# A minibinder for the EIIB component of the Shigella ascorbate PTS system

The starting design is an 82-residue minibinder that lays its third and fourth helices against the ascorbate-specific PTS system EIIB component of Shigella flexneri. All structures and changes in binding described here come from computation, not measurement.

Target sequence: MTVRILAVCGNGQGSSMIMKMKVDQFLTQSNIDHTVNSCAVGEYKSELSGADIIIASTHIAGEITVTGNKYVVGVRNMLSPADFGPKLLEVIKAHFPQDVK

Starting binder sequence: SLEARVLSIFGEIMAVVAREESSPRKRRRVYRRLLRAWRDAGGNKEKFLMDVSDVIGDVANDQGIDNNKPFERLLDALFDIL

Here is the predicted structure of the unmutated complex.
């Protein structure tokens, strides 16, 4: 089982790539079995079927609606693992403990 | 030149930093970190952008989340010229 993370961004291609890489590095360092993708806020609905956890800045997270067994994580600073990491781990450990190595 | 364009964007980053950081010593430290990221990248665009994003992420944490959008646009500007 592999938890599937979707990083939803409101900006261009570069910042989206950076946020994806930061989440990927953090979860790798945290020994979490995962995949990460990113998309713009206008595209997230088509990406939901492949995601378990959606992470975004609080402004963007407030615009995201999910159904089923999916979770939205709103964070203050997507550029800082020290900020986003604890919230992301909390959700993973609570709802996807099988992916914690 | 590419370096001139990178340094110009670093100047814009420092203008955003200066809006919330009044200490000249702390501002110079941020700028030195940006210069180090450029020198240490060795042509690796992903490493460079990640290192710059680490500098910006640290500053944004100190200043609060409201400053992230200007920084993110400047990261995109760096991405676009590399």
């Amino acid at each position: 089982m592999t938890v599937r993370i979707l990083a939803v961004c409101g900006n261009g291609q570069g910042s989206s790539m950076i946020m994806k890489m930061k989440v990927d590095q953090f979860l790798t360092q945290s020994n979490i079995d995962h995949t990460v993708n990113s998309c713009a806020v206008g595209e997230y609905k088509s990406e939901l079927s492949g995601a378990d956890i959606i992470i975004a800045s609080t402004h963007i997270a407030g615009e995201i609606t999910v159904t089923g067994n999916k979770y939205v994580v709103g964070v203050r600073n997507m550029l800082s693992p020290a900020d986003f990491g604890p919230k992301l781990l909390e959700v993973i450990k609570a709802h996807f403990p099988q992916d914690v190595k | 030149s590419l370096e001139a364009r990178v340094l110009s964007i670093f100047g814009e980053i420092m203008a955003v930093v200066a809006r919330e950081e009044s200490s000249p010593r702390k501002r110079r430290r941020v700028y030195r970190r940006l210069l180090r990221a450029w020198r240490d990248a060795g042509g690796n665009k992903e490493k460079f952008l990640m290192d710059v994003s680490d500098v910006i992420g640290d500053v944004a944490n100190d200043q609060g989340i409201d400053n992230n959008k200007p920084f993110e646009r400047l990261l995109d500007a760096l991405f676009d010229i590399l």

Binder helix 3 covers the target's Ile18 and Met21, makes polar contacts with its Lys22, and continues to the target loop running from Arg76 to Ser80. Helix 4 sets the binder's Asp76 against the target's Gly12, Gly14 and Ser15, where another loop enters a helix. Each variant is made from, and compared with, the best design so far, called the incumbent.

## Along helix 3

Alanine in place of Met50 is predicted to diminish binding sharply. Methionine lies against the target's Ile18, Met21 and Lys22, which alanine's methyl group scarcely reaches, and the binder's Leu75 also loses contact with that isoleucine. The likely cost is poorer burial of a hydrophobic patch.

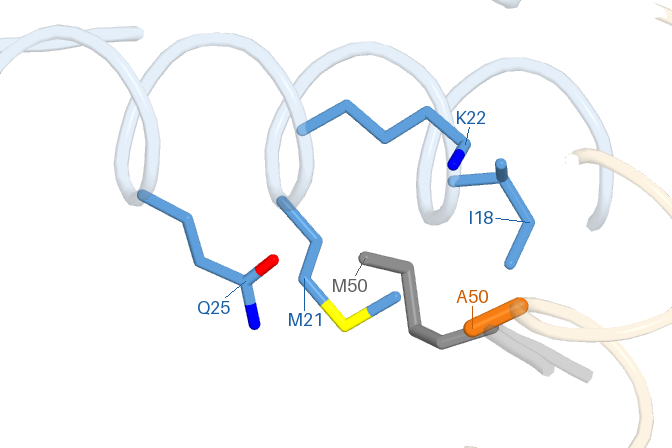
Alanine (orange) in place of Met50 (gray), with the target's Ile18, Met21, Lys22 and Gln25 in blue. The close-ups each come from a single predicted structure, whose polar contacts are dashed; the description keeps to bonds found in a majority of the models.

Threonine in place of Ser53 is disfavored by the calculation. Serine hydrogen-bonds to the target's Lys22, whereas threonine rests against the target's Ile18, Lys22 and Leu79 without that bond. The binder's Met50 also parts from target Ile18, so the added methyl group seems to disturb more than it supplies.

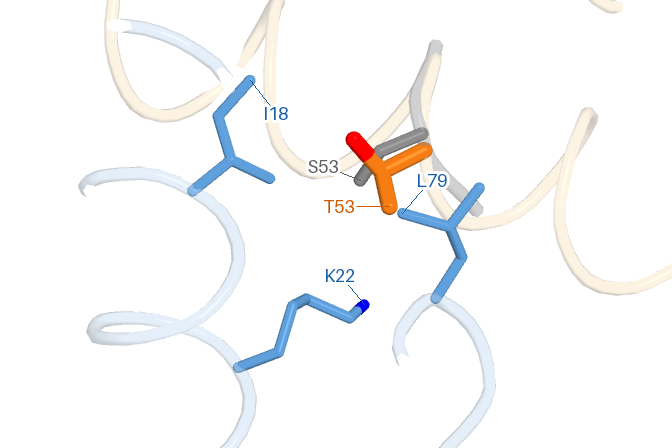
Threonine in place of Ser53, beside the target's Ile18, Lys22 and Leu79.

With threonine in place of Ala60, computed binding goes down. Alanine only grazes the target's Asn77, and threonine forms a hydrogen bond to it, so the contacts do not explain the loss. Possibly the bond fails to repay the cost of taking a hydroxyl group out of water.

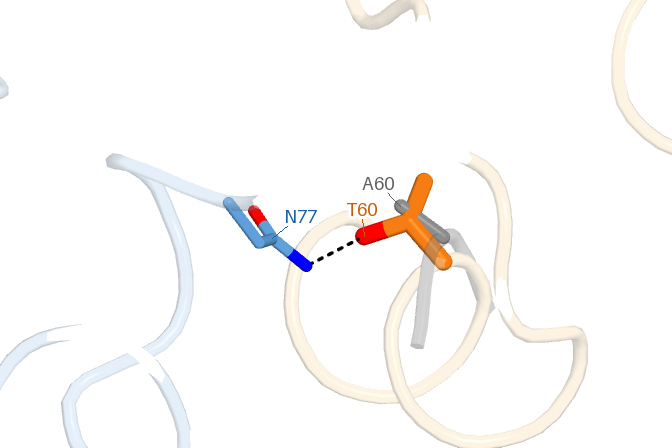
Threonine in place of Ala60, next to the target's Asn77.

## Across the two-helix face

The next variant has tryptophan in place of Glu46, leucine in place of Gly57, valine in place of Glu72 and threonine in place of Asp76. It comes out far behind in the prediction, with no reliable bound arrangement. Removing the carboxylates that bonded to the target's Asn11, Gly12, Gly14 and Ser15 may be responsible, but so may the new bulk on helix 3.

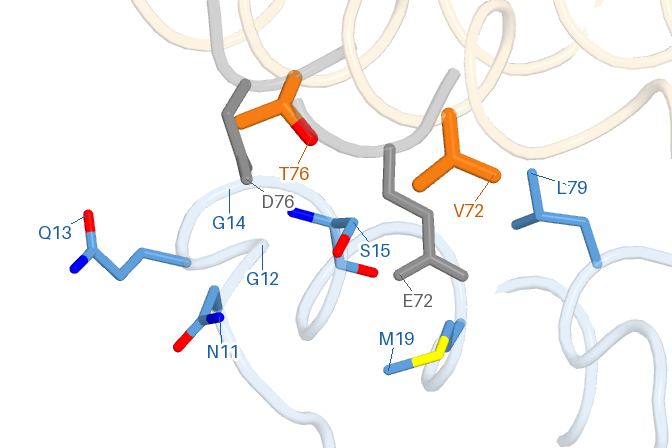
Threonine in place of Asp76 and valine in place of Glu72, with target residues Asn11 to Ser15, Met19 and Leu79.

Leucine in place of Glu46, glutamine in place of Met50, tyrosine in place of Ile65 and serine in place of Glu72 together give a large predicted loss. Leucine still meets the target's Met21, and position 65, in the loop between the helices, remains peripheral. Glutamine, however, gives up the target's Ile18 and Lys22, while serine loses the hydrogen bond to target Asn11 and the contact with target Met19. Both helices appear to lose some grip.

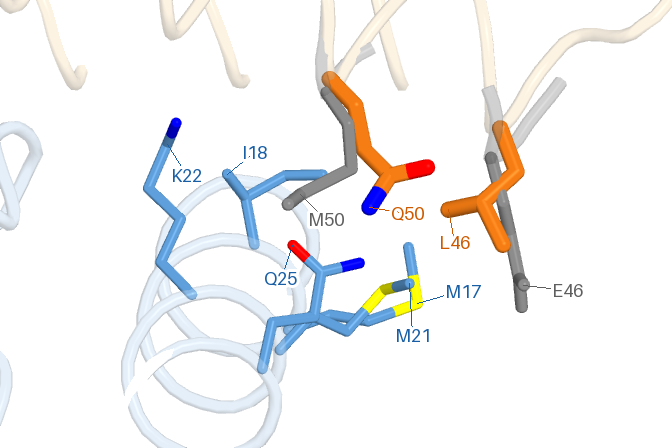
Glutamine in place of Met50 and leucine in place of Glu46, near the target's Ile18, Met21 and Lys22.

Methionine in place of Leu49, alanine in place of Ser53, serine in place of Ile65 and glutamine in place of Glu72 are strongly disfavored as a set by the calculation. The binder can no longer be placed with confidence. The original residues touched the target's Ile18 and hydrogen-bonded to its Lys22 and Asn11, so several modest disturbances may add up.

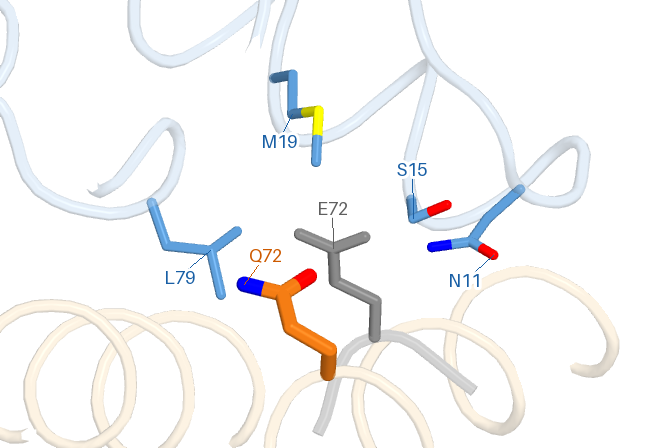
Glutamine in place of Glu72, laid onto the incumbent's pose near the target's Asn11, Ser15, Met19 and Leu79.

Arginine in place of Asp54 leaves computed binding about level. Aspartate forms a salt bridge from helix 3 to the target's Lys22, while arginine hardly meets that lysine. Tolerance of a charge reversal suggests that the bridge contributes little, as is common where water competes for both charges. A tie leaves the incumbent in place.

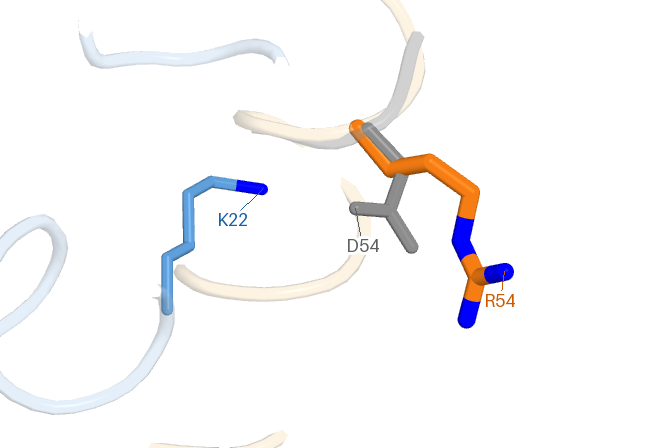
Arginine in place of Asp54, with the target's Lys22.

Tyrosine in place of Glu72 also makes little predicted difference. Glutamate's hydrogen bond to target Asn11 and contact with target Met19 give way to a ring lying against the target's Asn11, Ser15 and Leu79. The binder's Asn68 loses its bond to target Asn77 as well. New packing may roughly offset the lost polar contacts.

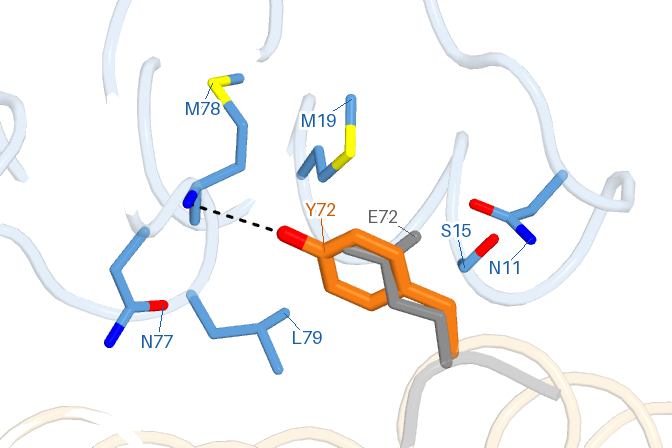
Tyrosine in place of Glu72, among target residues including Asn11, Ser15, Met19 and Leu79.

With lysine in place of Ile56, computed binding goes down steeply. This helix 3 isoleucine only brushes the target's Leu79, yet the variant has no dependable docking position. Direct contacts cannot account for that. Isoleucine may support the binder's own core, where a charge would be costly.

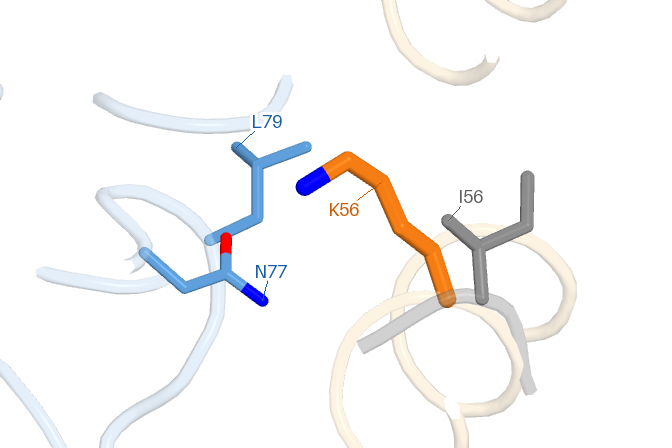
Lysine in place of Ile56, near the target's Asn77 and Leu79.

A variant with valine in place of Ile56, phenylalanine in place of Ala60, histidine in place of Ile65 and alanine in place of Asp76 is predicted to diminish binding greatly. Its placement is uncertain. Alanine cannot reproduce aspartate's hydrogen bonds to the target's Gly12, Gly14 and Ser15, a plausible cause that cannot be separated from the other substitutions.

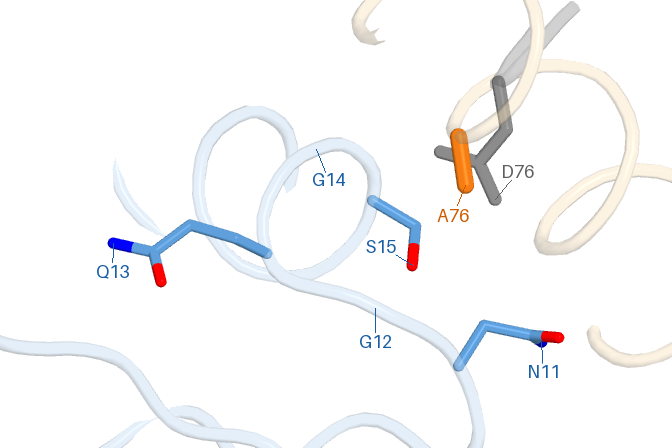
Alanine in place of Asp76, facing target residues Asn11 to Ser15.

Phenylalanine in place of Leu75 comes out behind in the prediction. Either side chain reaches from helix 4 to the target's Ile18 and Leu79, but with the ring present, the binder's Glu72 loses its hydrogen bond to target Asn11 and leans on target Ser15. The larger residue may unsettle its neighbors without finding new partners.

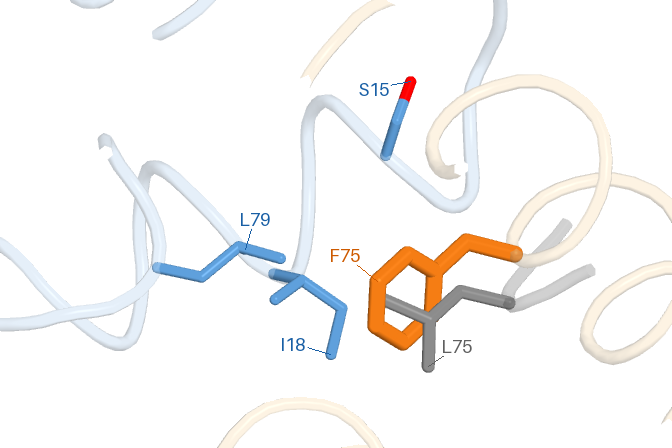
Phenylalanine in place of Leu75, with the target's Ser15, Ile18 and Leu79.

Combining aspartate in place of Glu46, arginine in place of Leu75, serine in place of Asp76 and tyrosine in place of Phe79 brings a large predicted loss. No trustworthy complex emerges. Arginine puts a charge where leucine met the target's hydrophobic Ile18 and Leu79, and serine lacks the carboxylate that held the target backbone. Either could contribute.

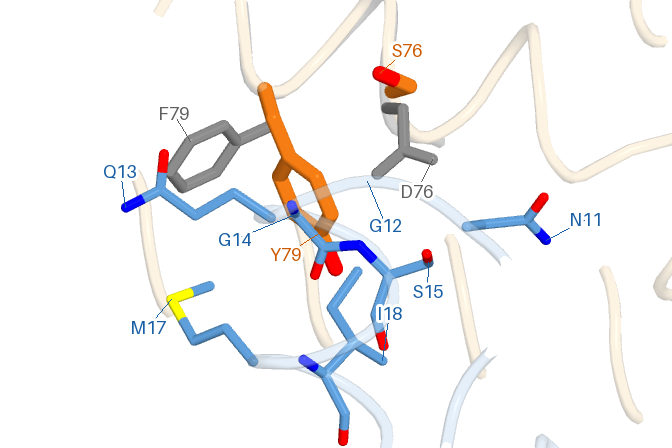
Serine in place of Asp76 and tyrosine in place of Phe79, laid onto the incumbent's pose beside target residues Asn11 to Ser15, Met17 and Ile18.

Valine in place of Met50, tryptophan in place of Gly57, glutamine in place of Asn61 and leucine in place of Glu72 send computed binding far down. Tryptophan covers the target's Asn77, Leu79 and Ser80, and leucine meets its Asn11, Ser15 and Leu79. But valine reaches only target Met21, and the hydrogen bonds from binder positions 53, 57, 61 and 72 disappear. Extra hydrophobic surface seems a poor exchange for so many specific contacts.

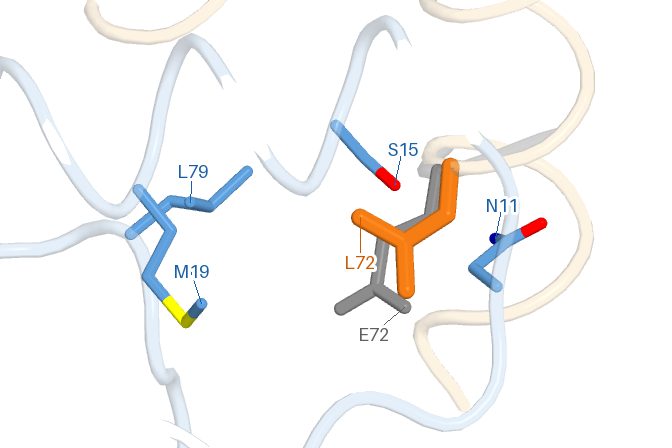
Leucine in place of Glu72, with the target's Asn11, Ser15, Met19 and Leu79.

## Around the target's Asn77 and Gly12 loops

Isoleucine in place of Ala60 is predicted to boost binding, and this variant becomes the incumbent. Isoleucine settles against the target's Asn77, which alanine hardly reached. The backbone of the binder's Ile65 gains a hydrogen bond to target Arg76, while the binder's Asn68 loses its bond to target Asn77. Threonine is also branched yet fared worse, which suggests that this site prefers a larger, nonpolar side chain.

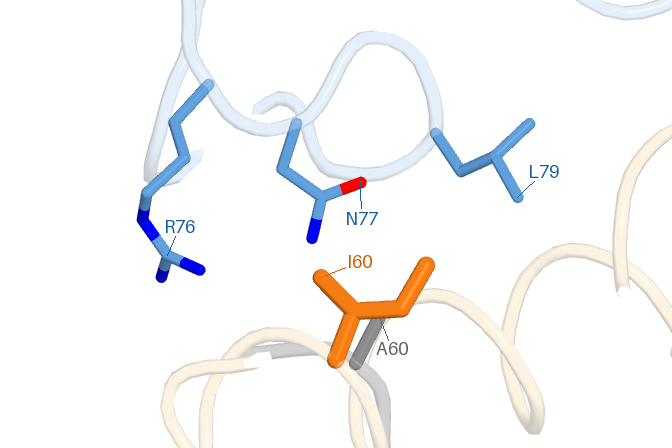
Isoleucine in place of Ala60, with the target's Arg76, Asn77 and Leu79.

Leucine in place of Asn68, on helix 4, leaves predicted binding essentially unchanged and is not adopted. In the new incumbent, asparagine hydrogen-bonds to the backbone of the target's Arg76, whereas leucine merely skims target residues Arg76 to Met78. That bond appears dispensable.

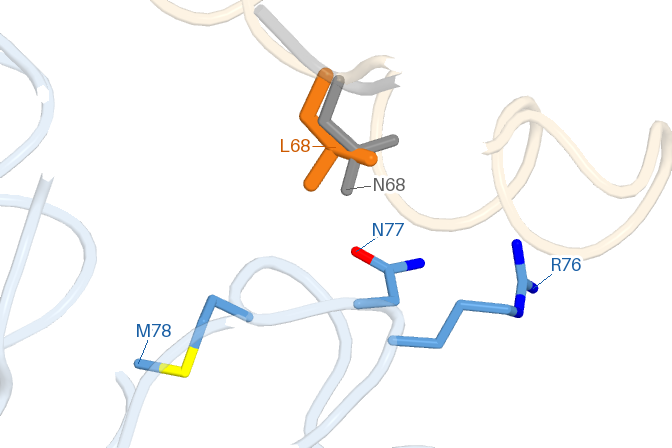
Leucine in place of Asn68, beside the target's Arg76, Asn77 and Met78.

Methionine in place of Ile56, alanine in place of Gly57, serine in place of Asp66 and histidine in place of Phe79 come out about even in the prediction, so the incumbent stands. Methionine keeps the contact that Ile56 now makes with target Leu79, and serine gives up only a marginal approach to target Arg76. Alanine adds packing against the target's Leu79 and Ser80, while histidine holds the target's Gln13 and Gly14 but loses its Met17. Gains and losses may cancel.

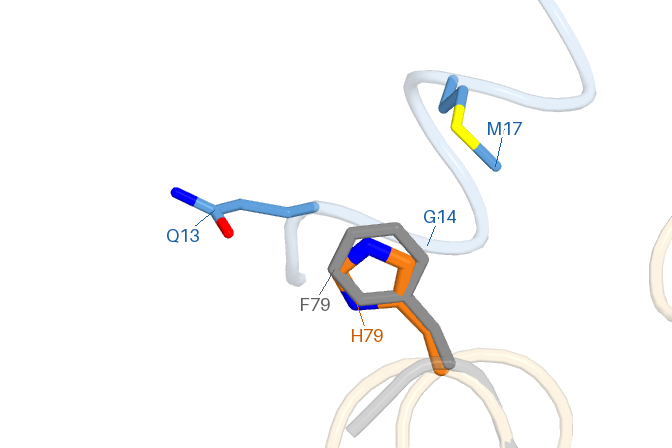
Histidine in place of Phe79, with the target's Gln13, Gly14 and Met17.

Lysine in place of Leu49, asparagine in place of Asp54, methionine in place of Gly57 and aspartate in place of Asn61 are heavily disfavored by the calculation. It finds no convincing binding mode. Possible causes include a charge beside the target's Ile18, crowding at its Asn77 loop, and another charge where a neutral amide bonded to its Asn77 and Ser80.

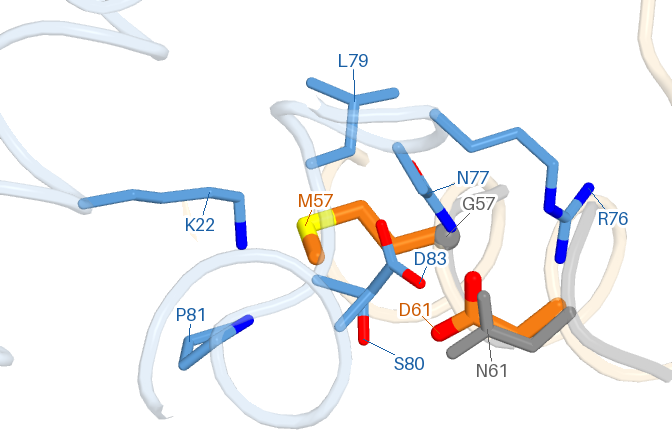
Methionine in place of Gly57 and aspartate in place of Asn61, laid onto the incumbent's pose near the target's Asn77, Leu79, Ser80 and Asp83.

Tyrosine in place of Asp76 produces a large predicted loss. In the incumbent, aspartate hydrogen-bonds to the backbone of the target's Gly14 and Ser15 and to that serine's side chain. Tyrosine simply rests on the target's Gly12 and Gly14, and the binder's Leu49 and Met50 come away from target Ile18. The start of a helix presents free backbone NH groups that suit a compact anion, which probably explains why a ring serves so poorly.

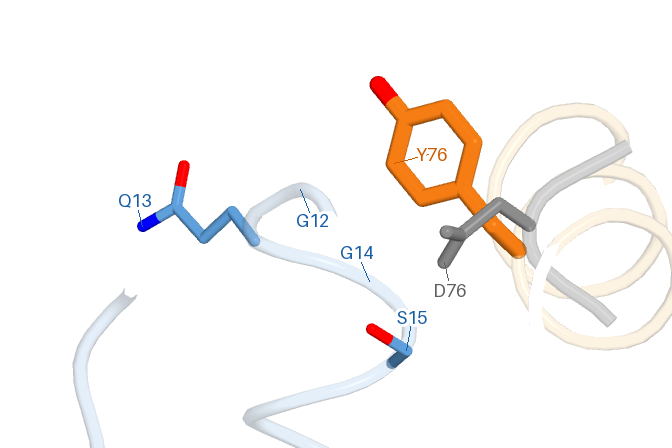
Tyrosine in place of Asp76, facing target residues Gly12 to Ser15.

Alanine in place of Gly57, glutamate in place of Gly64, leucine in place of Asn68 and leucine in place of Lys69 yield a predicted gain, and all four are carried forward. Alanine keeps the backbone hydrogen bond to the target's Asn77 and adds contact with its Leu79 and Ser80. In the binder's loop, Glu64 bonds through its own backbone to target Arg76, while Leu68 gives up asparagine's bond to that residue.

On helix 4, Leu69 lies against the target's Gly10 and Asn11, where lysine had no lasting contact, and the binder's Glu72 gains hydrogen bonds to the backbone of both. A closer fit to both target loops may explain the gain, although no single substitution can take the credit.

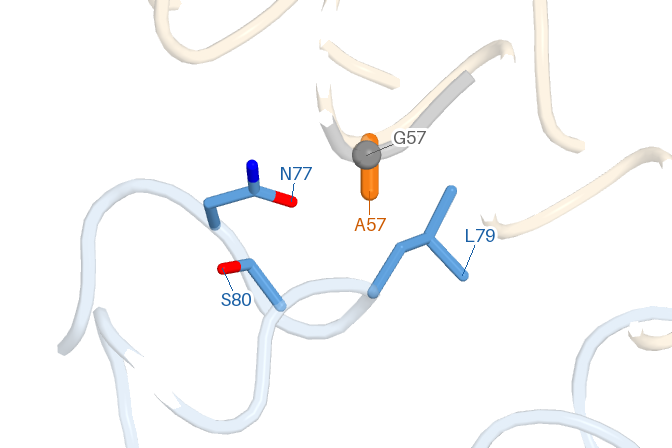
Alanine in place of Gly57, with the target's Asn77, Leu79 and Ser80.

## The whole interface

The best design overall carries Ala57, Ile60, Glu64, Leu68 and Leu69. It comes out far ahead of the starting design in the prediction, and its interface is modelled with confidence.

Final binder sequence: SLEARVLSIFGEIMAVVAREESSPRKRRRVYRRLLRAWRDAGGNKEKFLMDVSDVIADVINDQEIDNLLPFERLLDALFDIL

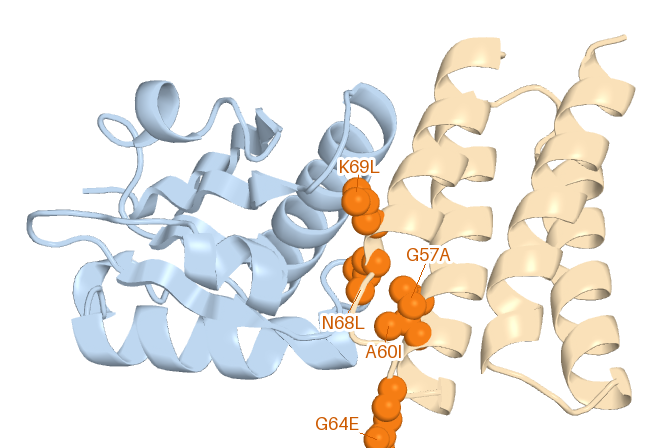
The final complex, with the target in pale blue, the binder in pale orange and the side chains that differ from the start as orange spheres.

The predictions favor a binder that offers Asp76 to the backbone around the target's Gly14 and Ser15 and covers the adjacent hydrophobic surface. That cover is best supplied by a long nonpolar side chain such as methionine at position 50 and by leucine rather than phenylalanine at 75. Leu49 and Phe79 extend it, although neither is varied alone.

Along helix 3, the predictions favor serine at 53, a hydrophobic residue at 56 and isoleucine at 60. Combined variants point, less firmly, to a small residue at 57, asparagine at 61 and leucine at 69. Positions 54 and 68 appear more forgiving, and 72 accepts tyrosine as well as glutamate in the starting design. The changes to avoid, by these calculations, are removing the carboxylate at 76, shortening the side chain at 50, putting a charge at 56 or threonine at 60, and probably adding bulk at 57 or charges at 49 and 75.